# Mutational analysis of a minibinder against a Chryseobacterium MORN repeat variant

The surface covered by the binder consisted mostly of β-strands and their connecting loops, with aromatic and aliphatic side chains lying among acidic and basic ones. It belonged to a MORN repeat variant from Chryseobacterium, and the binder was a 68-residue minibinder. All structures and outcomes described here came from computation, and no affinity was measured.

Target sequence: MIKKAIFIILCSTLFLNAQIKDTIEHHNLSLHFNKHNDLYKVINTQNNKEFNGWGWYENEESYKIFNYYFHNRLVYRDIRDLNNKIIRREYPLKNQNKLTVHEFYENNTSLIKKKYSISFIFNDEDMLEKKNGEYCEYYKNGKIKTKGQYKDDKKTGKWTSFDENGKML

Starting binder sequence: MRRRAVIRVRRMRRISPRRVSLEVDGRDVIVEISDDGTVTVDLSQFRGFDLTPEQIRDAVLNVLEANA

In the starting model, the binder's fifth strand and the following loop paired with target L29, L31 and F33. Its helix lay against target L31, F33 and Y40, and its first strand touched target D126 and M127. Each trial was made on the current lead, initially this starting design, and compared with it. Mutations always refer to the binder.

## Trial 1: V6L

V6L left the ranking essentially unchanged and was not kept. Valine in the first strand had touched target D126, and the longer leucine also reached target L128. The extra nonpolar contact brought no evident benefit.

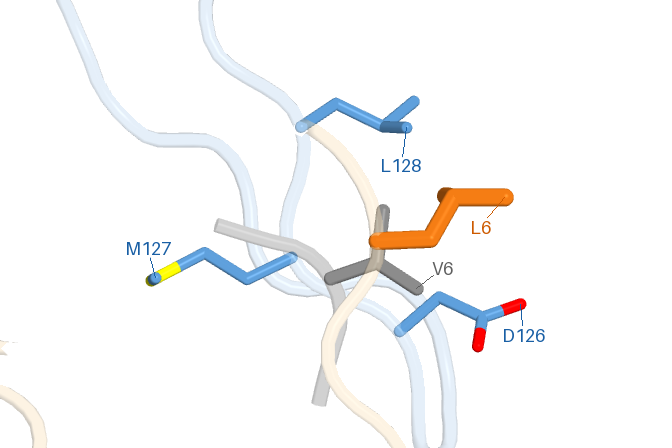
V6L beside target D126, M127 and L128, with the old side chain in gray, the new one in orange and target residues in blue. In every panel, a dashed line is a polar contact in that particular model; the discussion ignores those that don't recur across predictions.

## Trial 2: V6E

V6E also ranked level with the current lead and was set aside. Glutamate touched target D126 and L128, bringing its negative charge near that of D126. Tolerance of both leucine and a potentially repulsive acid suggested a permissive position.

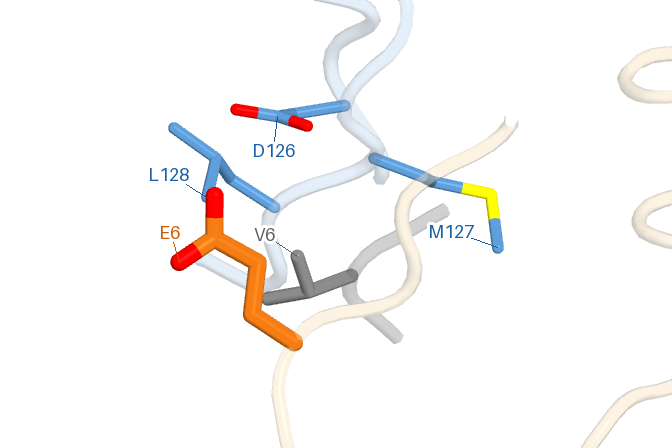
V6E with target D126, M127 and L128.

## Trial 3: N62H

N62H was predicted to bind better and became the current lead. Asparagine at this helix position had made no persistent contact with the target. Histidine rested against target F122 and hydrogen-bonded to the backbone of target D124, probably because its ring offers both a flat face and polar nitrogens. Binder M1 also gained contacts with target Y63, I79 and R88.

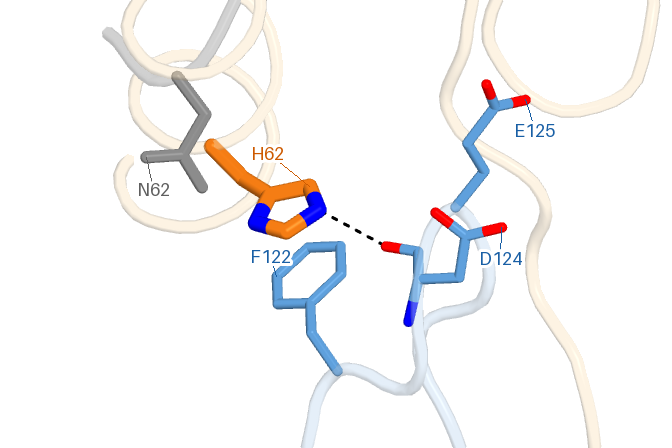
N62H near target F122, D124 and E125.

## Trial 4: V9L + E54D + A59L

V9L + E54D + A59L was computed to be neutral, leaving the current lead in place. In the first strand, L9 kept its contact with target F122 and its backbone hydrogen bond to target E125 while reaching target D126. In the helix, L59 met target F122 and M127, which alanine had only grazed, but D54 lost the hydrogen bond to target Y40. The effects may have cancelled, or each may have been small.

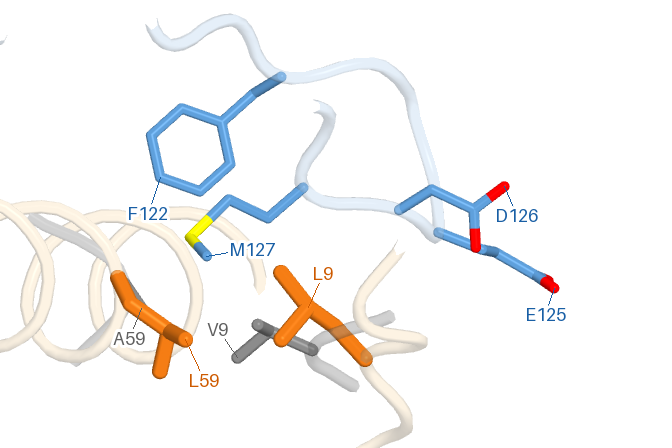
V9L and A59L against target F122, E125, D126 and M127.

## Trial 5: R27Q + R57P + E65M

Predicted affinity was much lower with R27Q + R57P + E65M, which was discarded. Glutamine in the fourth strand lost the salt bridge from binder R27 to target E60, and M65 lost a marginal contact with target K35. Proline kept the contact of binder R57 with target F33 but touched target Y40 instead of D38. Lacking an amide hydrogen, proline may also have strained the helix, although this trial did not separate the causes.

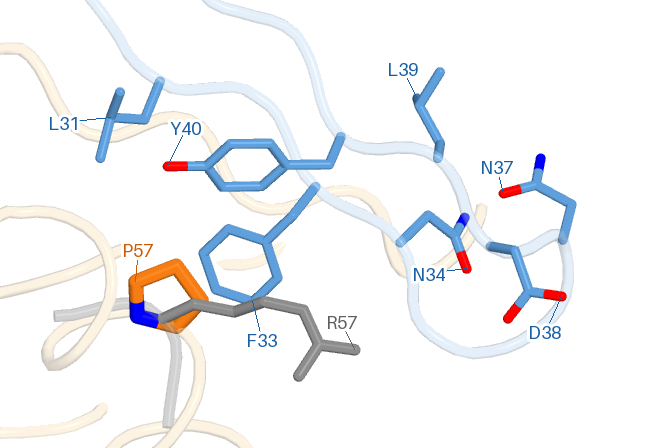
R57P among target residues including F33, D38 and Y40.

## Trial 6: D50G

D50G made no appreciable difference to the ranking and was not adopted. This loop residue lost its salt bridge to target R77 but kept its backbone hydrogen bond to the same residue. The acidic side chain therefore appeared dispensable.

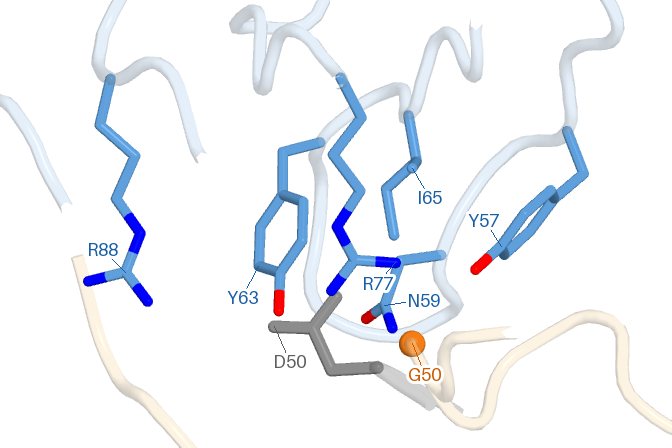
D50G near target N59, Y63, R77 and R88.

## Trial 7: T40I

With T40I, predicted binding stayed about the same, and the current lead was retained. Threonine in the fifth strand had both touched and hydrogen-bonded to target H32, whereas isoleucine only touched it. Both are β-branched residues suited to strands, and the hydroxyl seemed to add little.

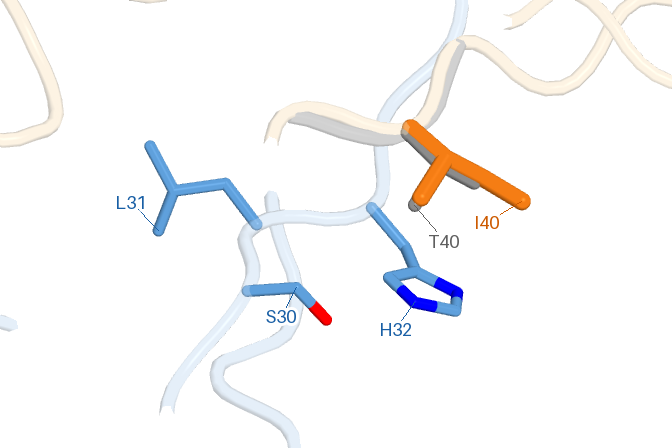
T40I beside target S30, L31 and H32.

## Trial 8: R10K + A59D + L61F

R10K + A59D + L61F ranked far worse and was dropped. Lysine did not maintain the salt bridge that binder R10, in the first strand, had formed with target E125. In the helix, F61 added target N34 to its contacts with F33 and K35, while D59 lost alanine's faint contact with target F122 and M127. A carboxylate near those nonpolar residues was plausibly costly, but no mutation was isolated.

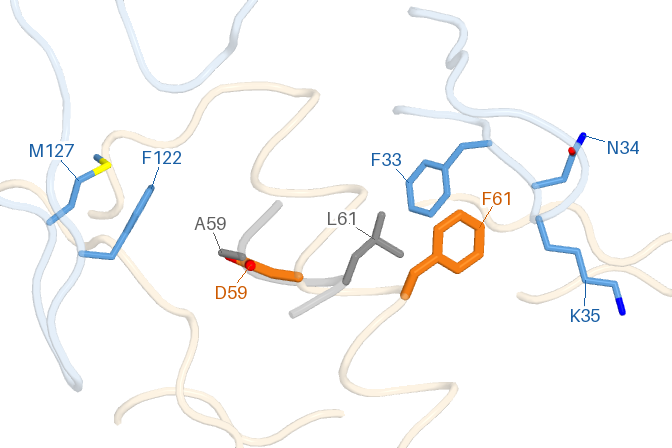
L61F and A59D with target F33, N34, K35, F122 and M127.

## Trial 9: R8H + D50S + A59Y

R8H + D50S + A59Y was computed to be unfavorable and was not kept. Histidine in the first strand replaced a salt bridge to target D126 with a hydrogen bond. S50 traded its salt bridge with target R77 for a hydrogen bond to target N59, and Y59, despite its size, only brushed target F122 and M127. Backbone hydrogen bonds from binder I7 and V9 to target M127 and E125 also disappeared. Since D50G had been neutral, weakened strand pairing seemed a likelier cause than the lost acid.

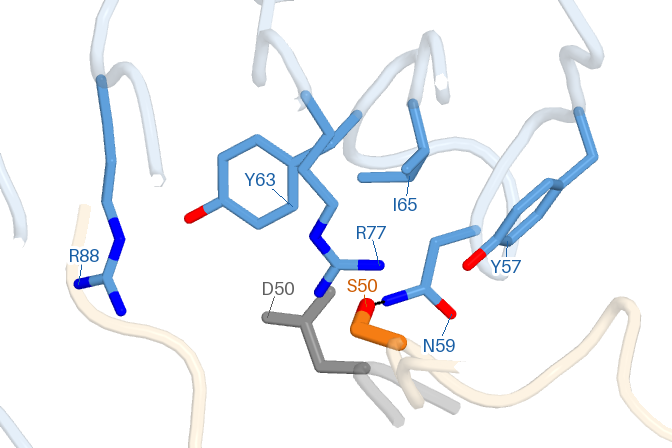
D50S near target N59, Y63, R77 and R88.

## Trial 10: I7L + R8Y + G48F

I7L + R8Y + G48F was predicted to bind worse, so the current lead stood. F48, in a loop, made a firmer contact with target E60 than glycine had. However, L7 lost the backbone hydrogen bond to target M127, and Y8 lost the salt bridge to target D126. Binder V9 now paired with target M127, suggesting that the first strand had slipped out of register.

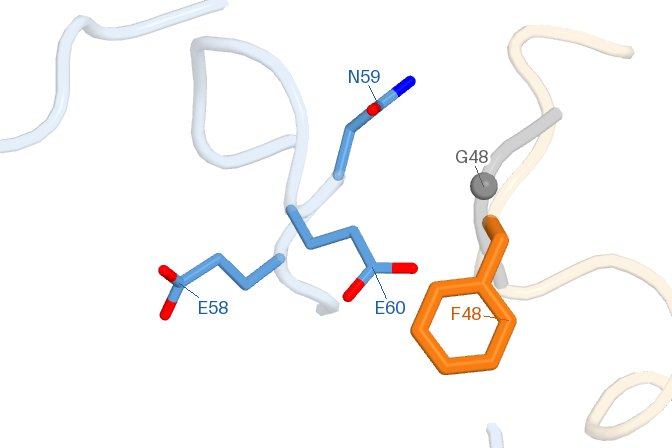
G48F beside target E58, N59 and E60.

## Trial 11: R3Y + D58L + H62F

The combination R3Y + D58L + H62F ranked worse and was rejected. In the N-terminal loop, tyrosine relieved the proximity of binder R3 to positively charged target R77 and R88 but gave up a salt bridge to target E90. In the helix, L58 and F62 still touched target N97 and D124, respectively, without the former hydrogen bonds, and F62 stayed against target F122. Any of these polar losses could have contributed.

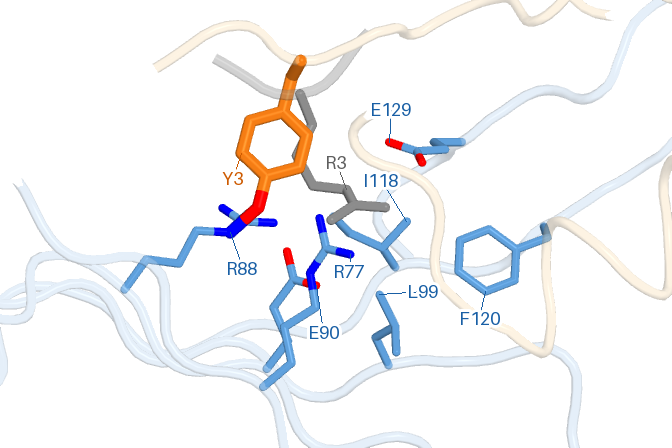
R3Y among target residues including R77, R88, E90 and E129.

## Trial 12: E54D

E54D alone was computed to be neutral and was not carried forward. The shorter acid, near the start of the helix, still touched target Y40 but no longer hydrogen-bonded to it. As in trial 4, that bond appeared expendable.

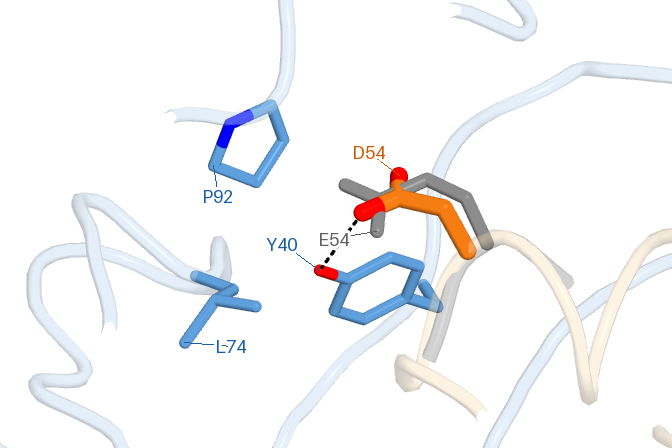
E54D with target Y40, L74 and P92.

## Trial 13: L43Q

L43Q lowered predicted affinity and was discarded. Leucine, just beyond the fifth strand, had contacted target H26, L29, S30 and L31 and formed a backbone hydrogen bond with L29. Glutamine retained only the L31 contact. A nonpolar side chain probably seated this loop against the target leucines, helping the backbones to pair.

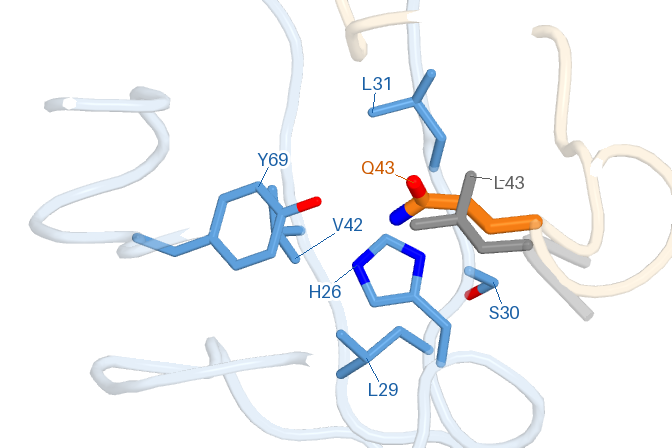
L43Q near target H26, L29, S30 and L31.

## Trial 14: R57L

R57L was computed to be strongly unfavorable and was not retained. Leucine touched target F33 and D38 just as arginine had, so the local contacts did not explain the size of the loss. Arginine's length and positive charge may have suited a site between an aromatic ring and an acid. That inference also fitted trial 5, in which proline removed both properties.

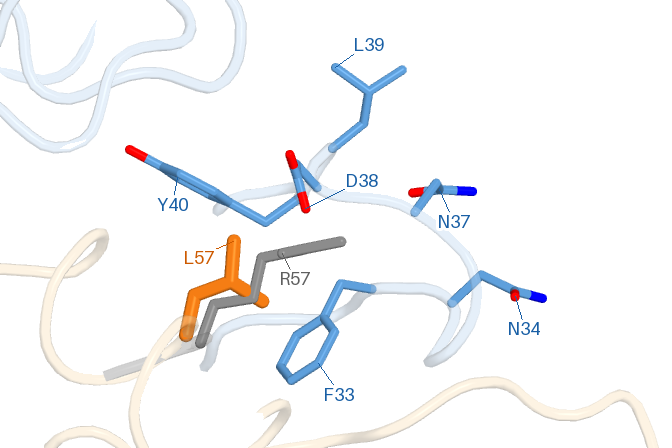
R57L among target residues including F33, D38 and Y40.

## Trial 15: L22V + V41A + H62A

L22V + V41A + H62A was predicted to bind far worse, and the current lead remained. Position 22, in the third strand, had no lasting target contact before or after. A41, in the fifth strand, kept the backbone hydrogen bond to target L31 but lost valine's contact with target F33. A62 lost histidine's interactions with target F122 and D124.

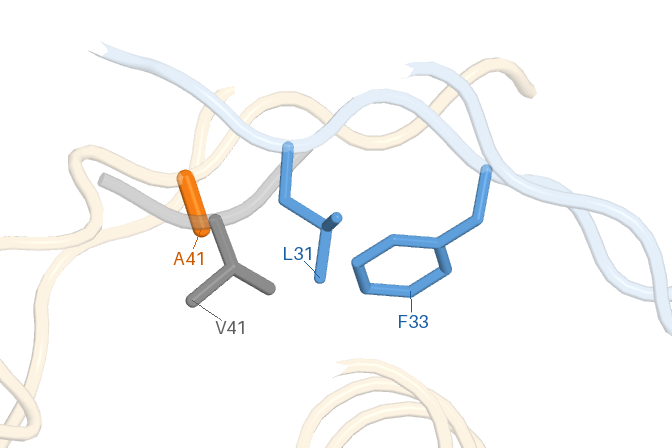
V41A facing target L31 and F33.

## Trial 16: H62A

H62A by itself ranked worse and was also dropped. The contacts with target F122 and D124 vanished, as did the first strand's backbone hydrogen bonds to target E125 and M127, suggesting that histidine helped to hold this region together. The penalty was smaller than in trial 15, implying an additional cost there from V41A, L22V or both.

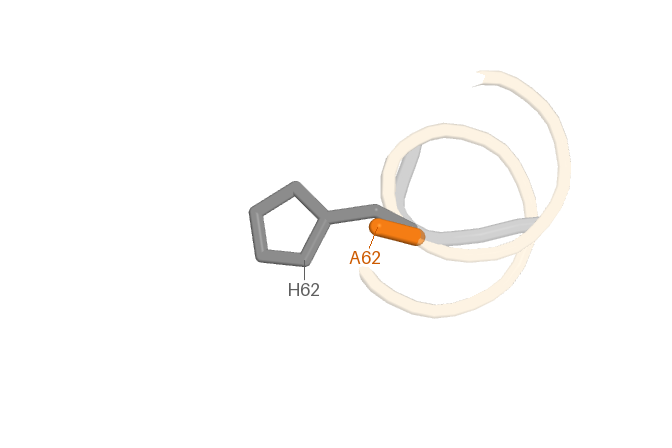
H62A with the old binder laid onto the new pose, where no target residue was close enough to be drawn.

## Trial 17: A5K + V6R + V9L

Predicted affinity was higher with A5K + V6R + V9L, which became the current lead. Alanine in the N-terminal loop had scarcely reached the target, whereas K5 formed a backbone hydrogen bond with target E129 and a salt bridge with target D153. R6 kept valine's contacts with target D126 and L128 and added a salt bridge to D126, while L9 preserved the interactions of V9. Longer strand pairing and charge complementarity plausibly explained the gain, though no single mutation could be credited.

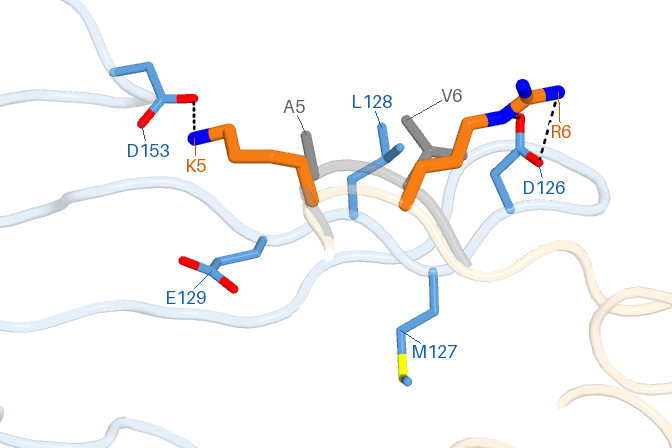
V6R and A5K with target D126, M127, L128, E129 and D153.

## Trial 18: D50I + T52Q + H62D

D50I + T52Q + H62D ranked worse and was not adopted. In the loop before the helix, I50 touched target R77, E90, P92 and L99 but lost the salt bridges to target R77 and R88 and the backbone hydrogen bond to R77. Q52 gained a hydrogen bond to the backbone of target L74 while losing contact with target R77 and L99. D62 no longer engaged target F122 or D124, echoing H62A. The binder also moved on the target, which further obscured individual effects.

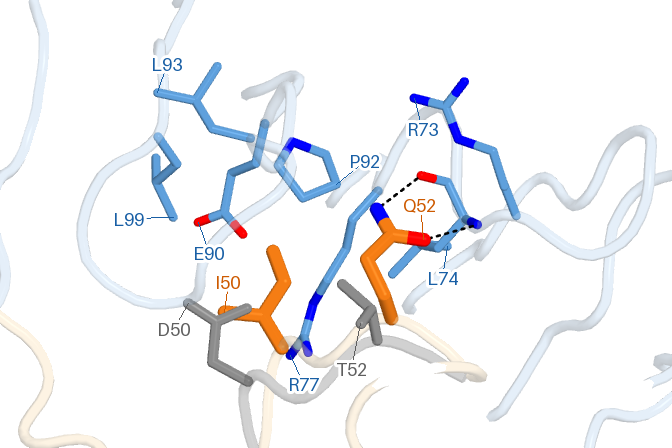
D50I and T52Q near target L74, R77, E90, P92 and L99, with the old binder laid onto the new pose.

## The resulting design and the preferences of the target

The best design was that of trial 17, carrying A5K + V6R + V9L + N62H. It ranked far better than the starting design, and its interface was predicted with confidence.

Final binder sequence: MRRRKRIRLRRMRRISPRRVSLEVDGRDVIVEISDDGTVTVDLSQFRGFDLTPEQIRDAVLHVLEANA

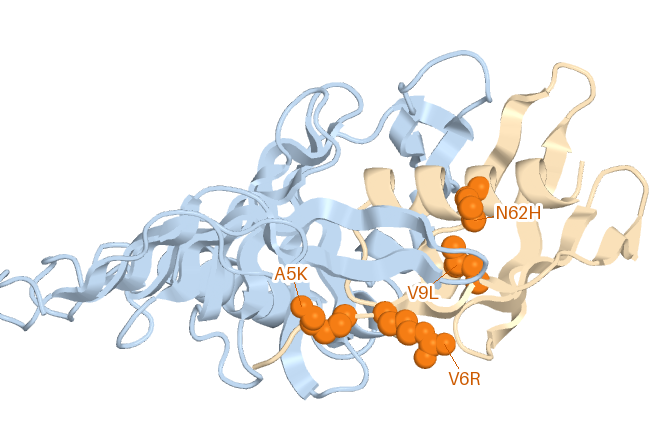
The whole final complex, with the target in pale blue, the binder in pale orange and the side chains that differ from the start as orange spheres.

The predictions favored a binder that paired its backbone with two stretches of the target, L29 to F33 and E125 to E129. Along the first, they favored nonpolar leucine at binder position 43 and, less certainly, valine at 41 against target F33. Along the second, they favored basic side chains facing target D126 and D153, as supplied by binder K5, R6 and R8, although that evidence came from combined mutations. In the helix, the preferred residues were arginine at 57, beside target F33 and D38, and histidine at 62, where a ring with hydrogen-bonding capacity met target F122 and D124.

Binder positions 6, 40, 50 and 54 tolerated the single substitutions tried. The clearest changes to avoid were polar glutamine at 43, leucine at 57 and alanine at 62. The predictions also disfavored combinations that disturbed the pairing of the first strand, placed proline at 57, or removed the salt bridges from binder R3, R8, R10 or R27 to the target's acids.